User: Which surface of the Pseudomonas tail fiber assembly protein does this 74-residue minibinder cover?

Target: MDRYALIELSTELVVNVAIWDGETEWAPEEGVIAIQSDSAQIGHSYVKGEFIAPPAPEDPPLTPEEILAVNEKTKVNLMAQASQAMTPLLVSLQLGNATDAETTSAQAWQAYCRALNLADLTIESPAWPVVPT

Starting binder: QRRRYVEEVEIEFDRDKGILSIRARFRYEDGRIVEDSLTIILPKGFSAEELYELAEENFSSPEELYRFYEYLRR

This is the structural model for those sequences.
Amino acid sequence: MDRYALIELSTELVVNVAIWDGETEWAPEEGVIAIQSDSAQIGHSYVKGEFIAPPAPEDPPLTPEEILAVNEKTKVNLMAQASQAMTPLLVSLQLGNATDAETTSAQAWQAYCRALNLADLTIESPAWPVVPT
Amino acid sequence: QRRRYVEEVEIEFDRDKGILSIRARFRYEDGRIVEDSLTIILPKGFSAEELYELAEENFSSPEELYRFYEYLRR
Repeated sequence: MDRYALIELSTELVVNVAIWDGETEWAPEEGVIAIQSDSAQIGHSYVKGEFIAPPAPEDPPLTPEEILAVNEKTKVNLMAQASQAMTPLLVSLQLGNATDAETTSAQAWQAYCRALNLADLTIESPAWPVVPT
Repeated sequence: QRRRYVEEVEIEFDRDKGILSIRARFRYEDGRIVEDSLTIILPKGFSAEELYELAEENFSSPEELYRFYEYLRR
């Protein structure tokens, strides 16, 4: 008994595997051919006499735990960016010589941080606030 | 790879043609479903009825039937 890949000609895909002695009277269904192979599997392509493995499957969807972890990491990075941008503005405000532009920028960064704290981290695409200029 | 288990095994026997057809369905822990199949063309004089009856009488769980099916394909 030998192993045969059954190939659907319209798709050029292996759709089944047959175990056959090659002598018992049998033929595959119309539109299918049988090619002896010890290794070809369902889902392989048969092109120009060769079996080709399909591409590796794509990664599975993220779990709720993975979604939360990714979003928490993103939020931490955005908060750090905001803190870094705000430091010189806070110095100017504390020294009492902040310009109007510096005061406006500090207010924008504060609103940004408040929006970051309100983001829904449980969904794949949180509504991240726009980074101030 | 994530763990998988055999959800279902179906066996069909065409007495007139001497063809045994086996289909298995696997479910992975992540919810993916994969199907596998095998066709066995039995030579004349082979006791296909004994093989089919043995599977029906002795292997009622999907895991047992799939192990029997794997034995047949190797």

Reply: It covers a target strand running from V15 to W20, along with nearby loop residues. The binder's third strand lies alongside, with T39 and I41 forming backbone hydrogen bonds to target V17 and I19. Binder S37 and T39 hydrogen-bond to target N16. Binder L38 rests against target V17 and I19, binder I40 against target I19, binder I41 against target W20, T24 and W26, and binder P43 against target M1.

All structures and binding changes here are computed, with no measurement to confirm them. Each variant is compared with the parent, meaning the best design so far.

User: Would the I19W variant bind the target more weakly than the parent, or more strongly?

Reply: Far more weakly, by prediction. The binder's own I19, on its second strand, only grazes target W26. With tryptophan there, no reliable bound arrangement emerges. The large ring may not fit at the edge of the interface, or may disturb the binder's fold.

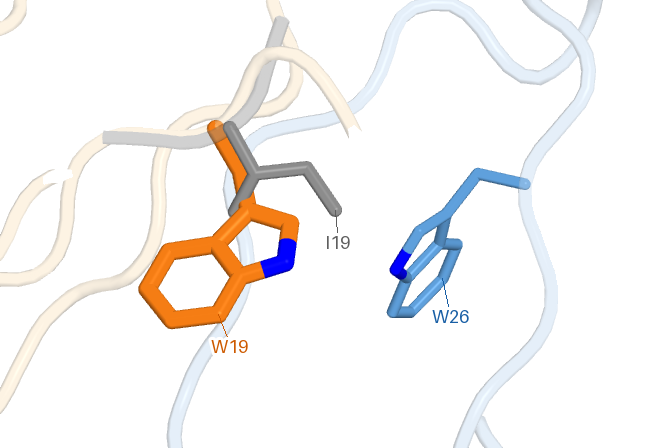
Binder swap I19W with target W26, showing the old side chain in gray, the new one in orange and the target in blue. In every panel, a dashed line is a polar contact in that particular model; some don't hold up in repeat predictions, and the text doesn't count them.

User: How does L38A/T39R stack up against the parent?

Reply: Far behind in predicted binding. Both swaps sit on the pairing strand, and the binder can no longer be placed with confidence. Alanine removes most of the side chain that covers target V17 and I19, while a long, charged arginine replaces the threonine that bonds to target N16. Either could be responsible.

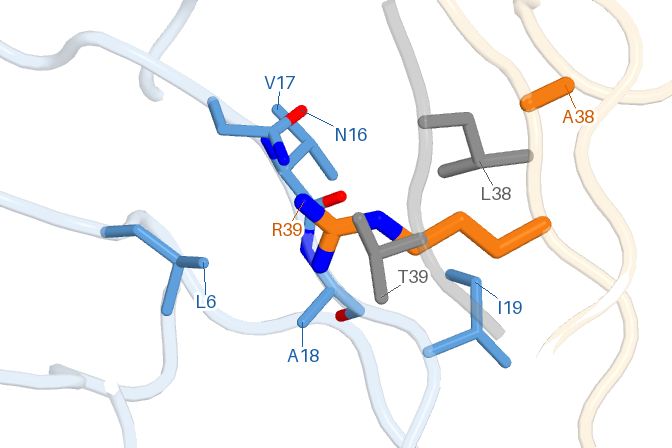
L38A/T39R laid onto the parent's pose, with target L6, N16, V17, A18 and I19.

User: Claim: L38F is a better binder than the parent. Agree or disagree?

Reply: Disagree; it is predicted to bind worse. Leucine sits snugly against target V17 and I19, whereas phenylalanine only skims them and N16. Both side chains are hydrophobic, so shape seems to matter, with a branched chain suiting this patch better than a flat ring.

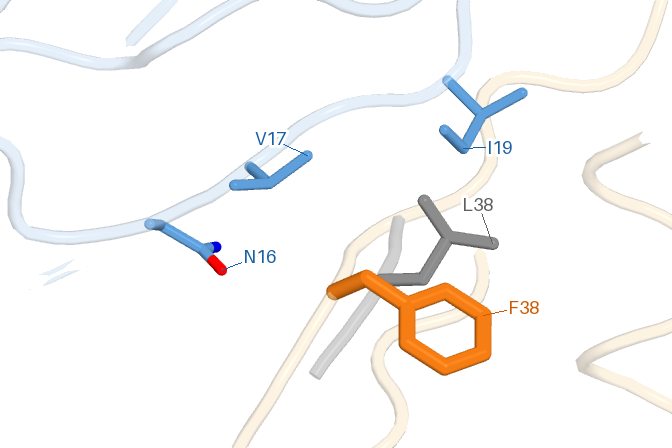
L38F with target N16, V17 and I19.

User: Up, down, or flat: binding after S37M/I40K?

Reply: Sharply down in the prediction, with no dependable placement on the target. Methionine lacks the hydroxyl that serine can offer target N16, and lysine puts a charge where isoleucine meets the nonpolar target I19. Both third-strand swaps are plausible causes.

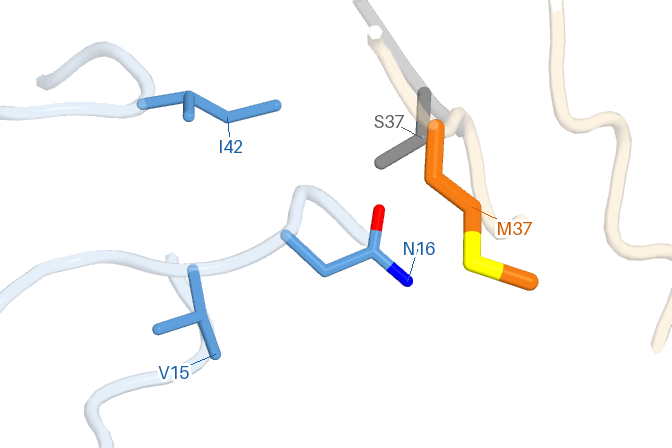
S37M laid onto the parent's pose, with target V15, N16 and I42.

User: Would E35L/S61M bind more weakly or more strongly?

Reply: More strongly, the prediction says, so this becomes the parent. Binder E35, on the third strand, has no lasting target contact, while leucine lightly touches target I42 as the binder shifts. Binder loop position 61 stays off the target with either side chain. A nonpolar neighbor may suit target I42, or methionine may help within the binder, but the effects can't be separated.

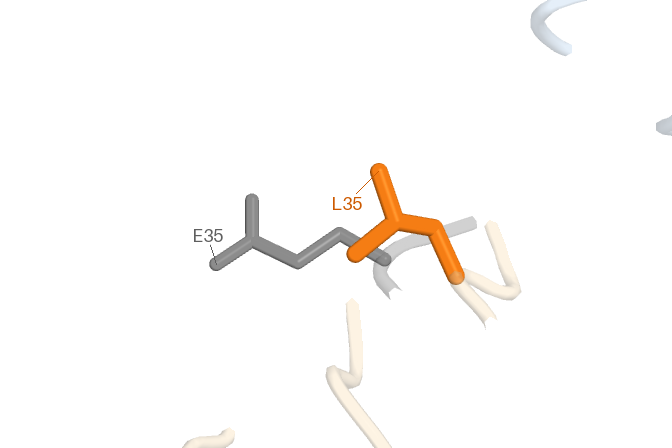
E35L, with the old binder laid onto the new pose and no target residue near enough to draw.

User: How does Y71W compare with this parent?

Reply: Roughly level in predicted binding, so the tyrosine stays. Neither ring engages the target from this spot on the binder's second helix. The pose moves and binder F46 loses its contact with target M1, at no evident net cost.

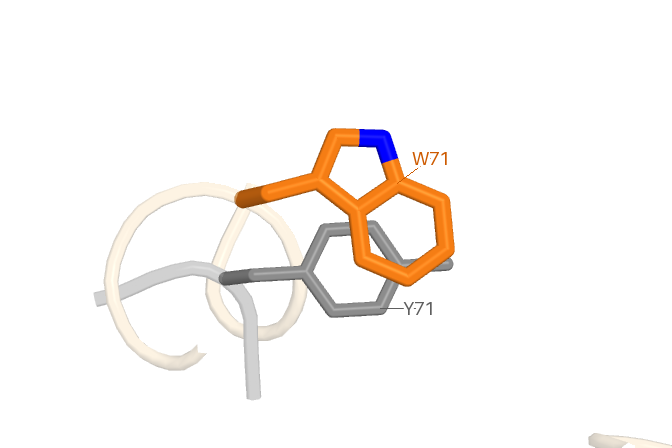
Y71W, with no target residue close enough to show.

User: Claim: G18R improves on the parent. Agree or disagree?

Reply: Agree, it is predicted to bind better, and it is carried forward. The pose shifts, but neither glycine nor arginine at this second-strand position holds a target contact, so the contacts don't explain the gain. Replacing a flexible glycine might steady the strand.

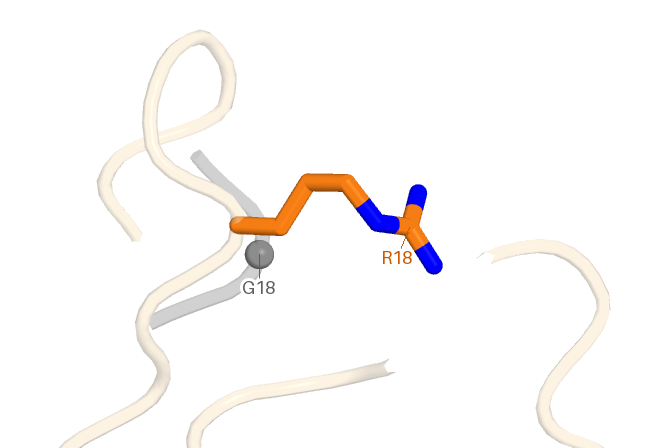
G18R, with no target residue in drawing range.

User: Does binding go up, down, or stay flat after R3P?

Reply: Down, as modelled. Binder position 3 lies in a loop and has no persistent target contact before or after. Proline removes a positive charge and restricts the backbone, but nothing at the interface accounts for the loss.

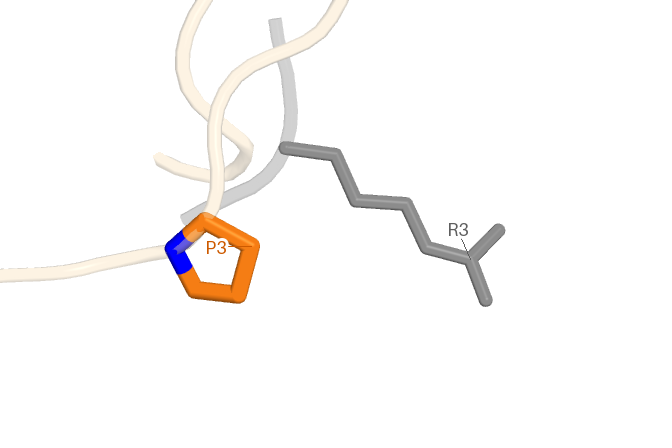
R3P on the binder, with no target residue near enough to draw.

User: Would F13L/L42I/Y52F weaken binding or strengthen it?

Reply: It is expected to strengthen it, and all three swaps join the parent. In the loop after the pairing strand, binder I42 now brushes target T24, where leucine has no regular contact. Binder positions 13, on the first strand, and 52, on the first helix, remain off the target. The pose adjusts, and binder N58 loses a hydrogen bond to target R3. Subtle repacking may seat the binder better, though no single swap can take the credit.

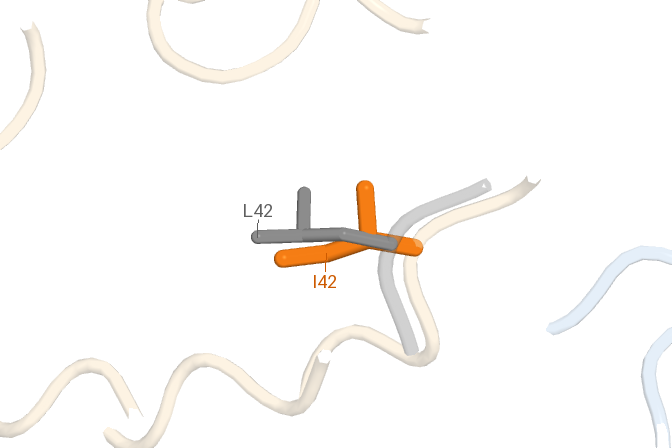
L42I, with the old binder laid onto the new pose and no target residue close enough to show.

User: Where does A24G/M61S stand against the parent?

Reply: Far behind in predicted binding. The binder adopts a different pose, although neither position holds the target before or after. Glycine could loosen the second strand, and M61S undoes a loop swap from an earlier improvement. Any such effect would be indirect.

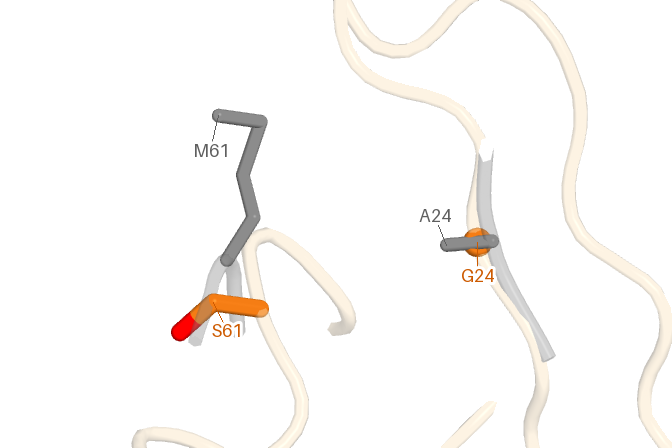
A24G/M61S, with no target residue in drawing range.

User: Claim: Q1S/E49D binds better than the parent. Agree or disagree?

Reply: Disagree; it is predicted to be about equal and isn't kept. Both swaps shorten polar side chains, one at the binder's N terminus and one on its first helix. The pose shifts, but neither site engages the target in either form.

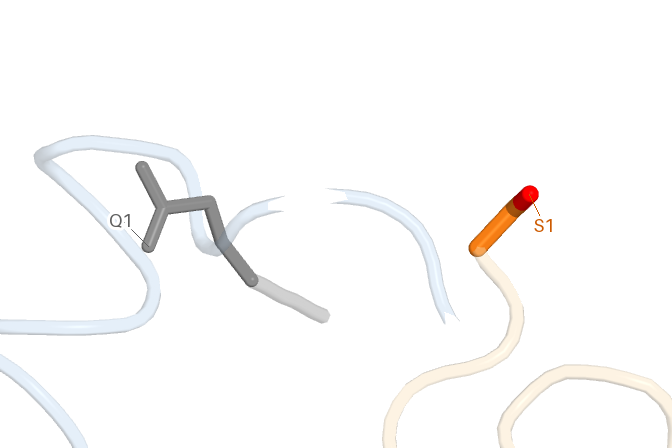
Q1S, with the old binder laid onto the new pose and no target residue near enough to draw.

User: Up, down, or flat after R3P/A24G/E56K?

Reply: Flat, by prediction, so the parent stands. None of these binder sites, including the charge reversal on the first helix, keeps a target contact, though the pose moves and the backbone of binder L38 gains a hydrogen bond to target N16. A24G is tolerated in this company, which casts suspicion on M61S in the earlier pair, but compensation by the other swaps is also possible.

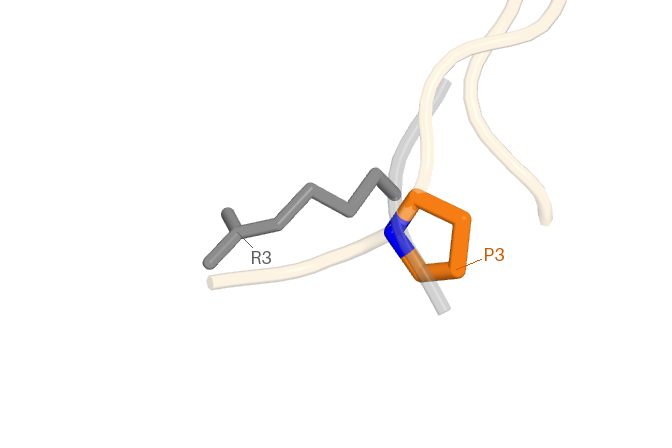
R3P from the R3P/A24G/E56K variant, with no target residue close enough to show.

User: Would R3P/D16E bind more weakly or more strongly?

Reply: Probably neither; the computed binding is roughly equal, and the parent is unchanged. The pose shifts, with both binder loop positions still off the target. D16E keeps its charge and adds a little length. The contacts don't reveal why R3P costs something alone but not in these combinations.

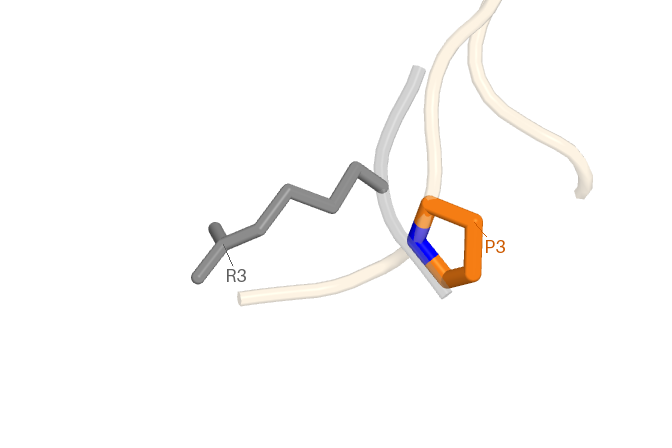
R3P from the R3P/D16E variant, with no target residue in drawing range.

User: How does R32A/L35F/L38A stack up?

Reply: Far behind the parent in predicted binding. Contacts thin out all along the third strand. Binder R32 forms a salt bridge with target D59 that alanine cannot make, L35F gives up the light touch on target I42, and binder A38 only grazes target N16 and V17 where leucine covers V17 and I19. As the pose shifts, binder T39 also comes away from target A18. The losses probably add up, though their shares are unknown.

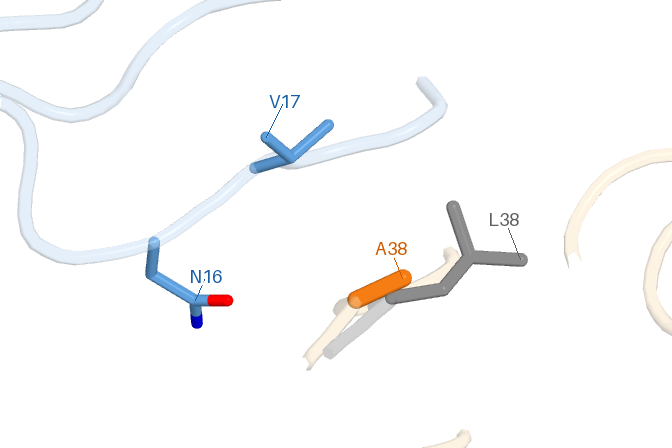
L38A with target N16 and V17, the old binder laid onto the new pose.

User: Claim: V34R/I40M/I41Y is a better binder. Agree or disagree?

Reply: Disagree; it is predicted to bind far worse, and no convincing complex forms. In the parent, binder V34 has no lasting target contact, but I40 leans on target I19, and I41 both pairs with that residue's backbone and nestles against target W20, T24 and W26. Losing two strand-favoring isoleucines could undermine this grip, and the added charge may contribute.

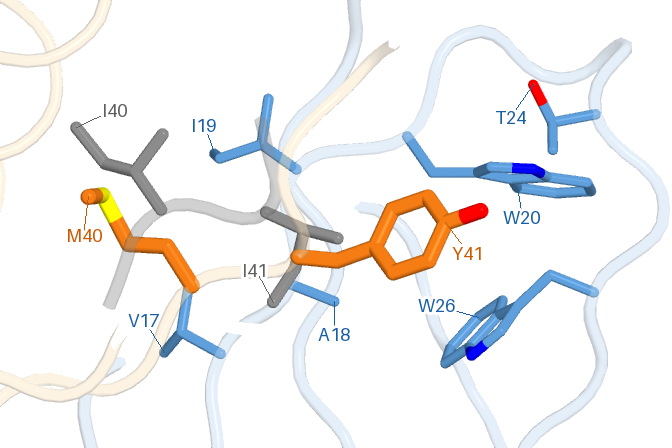
I41Y and I40M with target V17, A18, I19, W20, T24 and W26.

User: Up, down, or flat after I41Y alone?

Reply: Steeply down in the prediction, again without a trustworthy pose. This swap is therefore enough to cause a large loss, although that doesn't clear the other two. Tyrosine's longer ring and polar hydroxyl seem a poor match for the space isoleucine occupies beside the target's tryptophans.

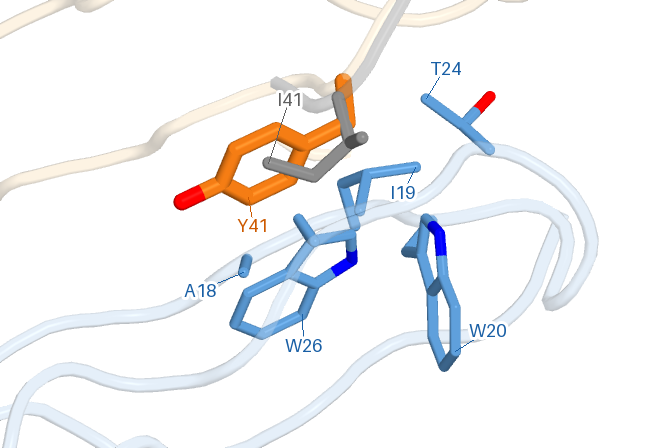
I41Y with target A18, I19, W20, T24 and W26.

User: Would I41W bind more weakly than the parent, or more strongly?

Reply: Far more weakly, as modelled. Tryptophan keeps isoleucine's partners, adds contact with target A18 and D21, and makes a backbone hydrogen bond to D21. In the shifted pose, binder R18 forms a salt bridge with target D21, and binder S37 and L38 gain contacts with target N16, while binder T39 loses its contact with target A18.

These mostly added contacts don't explain the decline. Taken with I41Y, it suggests that a bulky aromatic here keeps the strand from seating well.

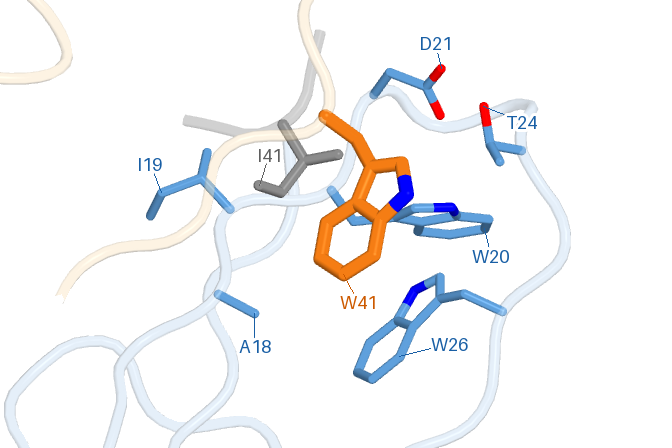
I41W with target A18, I19, W20, D21, T24 and W26.

User: Which design is best overall?

Reply: The one carrying F13L/G18R/E35L/L42I/Y52F/S61M, which is predicted to bind far better than the start and has a confidently modelled interface.

Its sequence: QRRRYVEEVEIELDRDKRILSIRARFRYEDGRIVLDSLTIIIPKGFSAEELFELAEENFSMPEELYRFYEYLRR

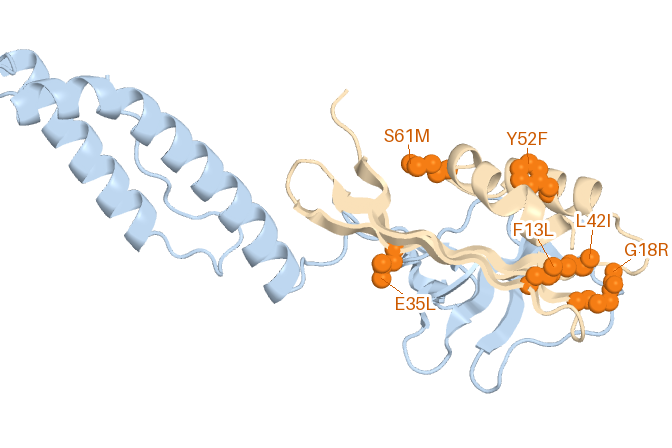
The whole final complex, with the target in pale blue, the binder in pale orange and side chains that differ from the start as orange spheres.

User: What does this target want from a binder?

Reply: The predictions favor a strand that pairs with the backbone of target V17 and I19 through binder positions 39 and 41, and presents branched, nonpolar side chains. The clearest preferences are leucine at 38, against target V17 and I19, and isoleucine at 41, against target W20, T24 and W26. They also favor keeping the small, polar binder S37 and T39 by target N16, the nonpolar binder I40 on target I19, and the positive binder R32 opposite target D59, though that evidence comes from combined swaps.

Around this strand, binder P43, F46 and L54 cover target M1, and binder L54 and N58 meet target I19. The predicted gains come from swaps at the rim or away from the target, with binder positions 37 to 41 left intact. The predictions argue against aromatic rings at binder positions 19, 38 and 41 and, less directly, against alanine at 38 or long, charged side chains at 39 and 40.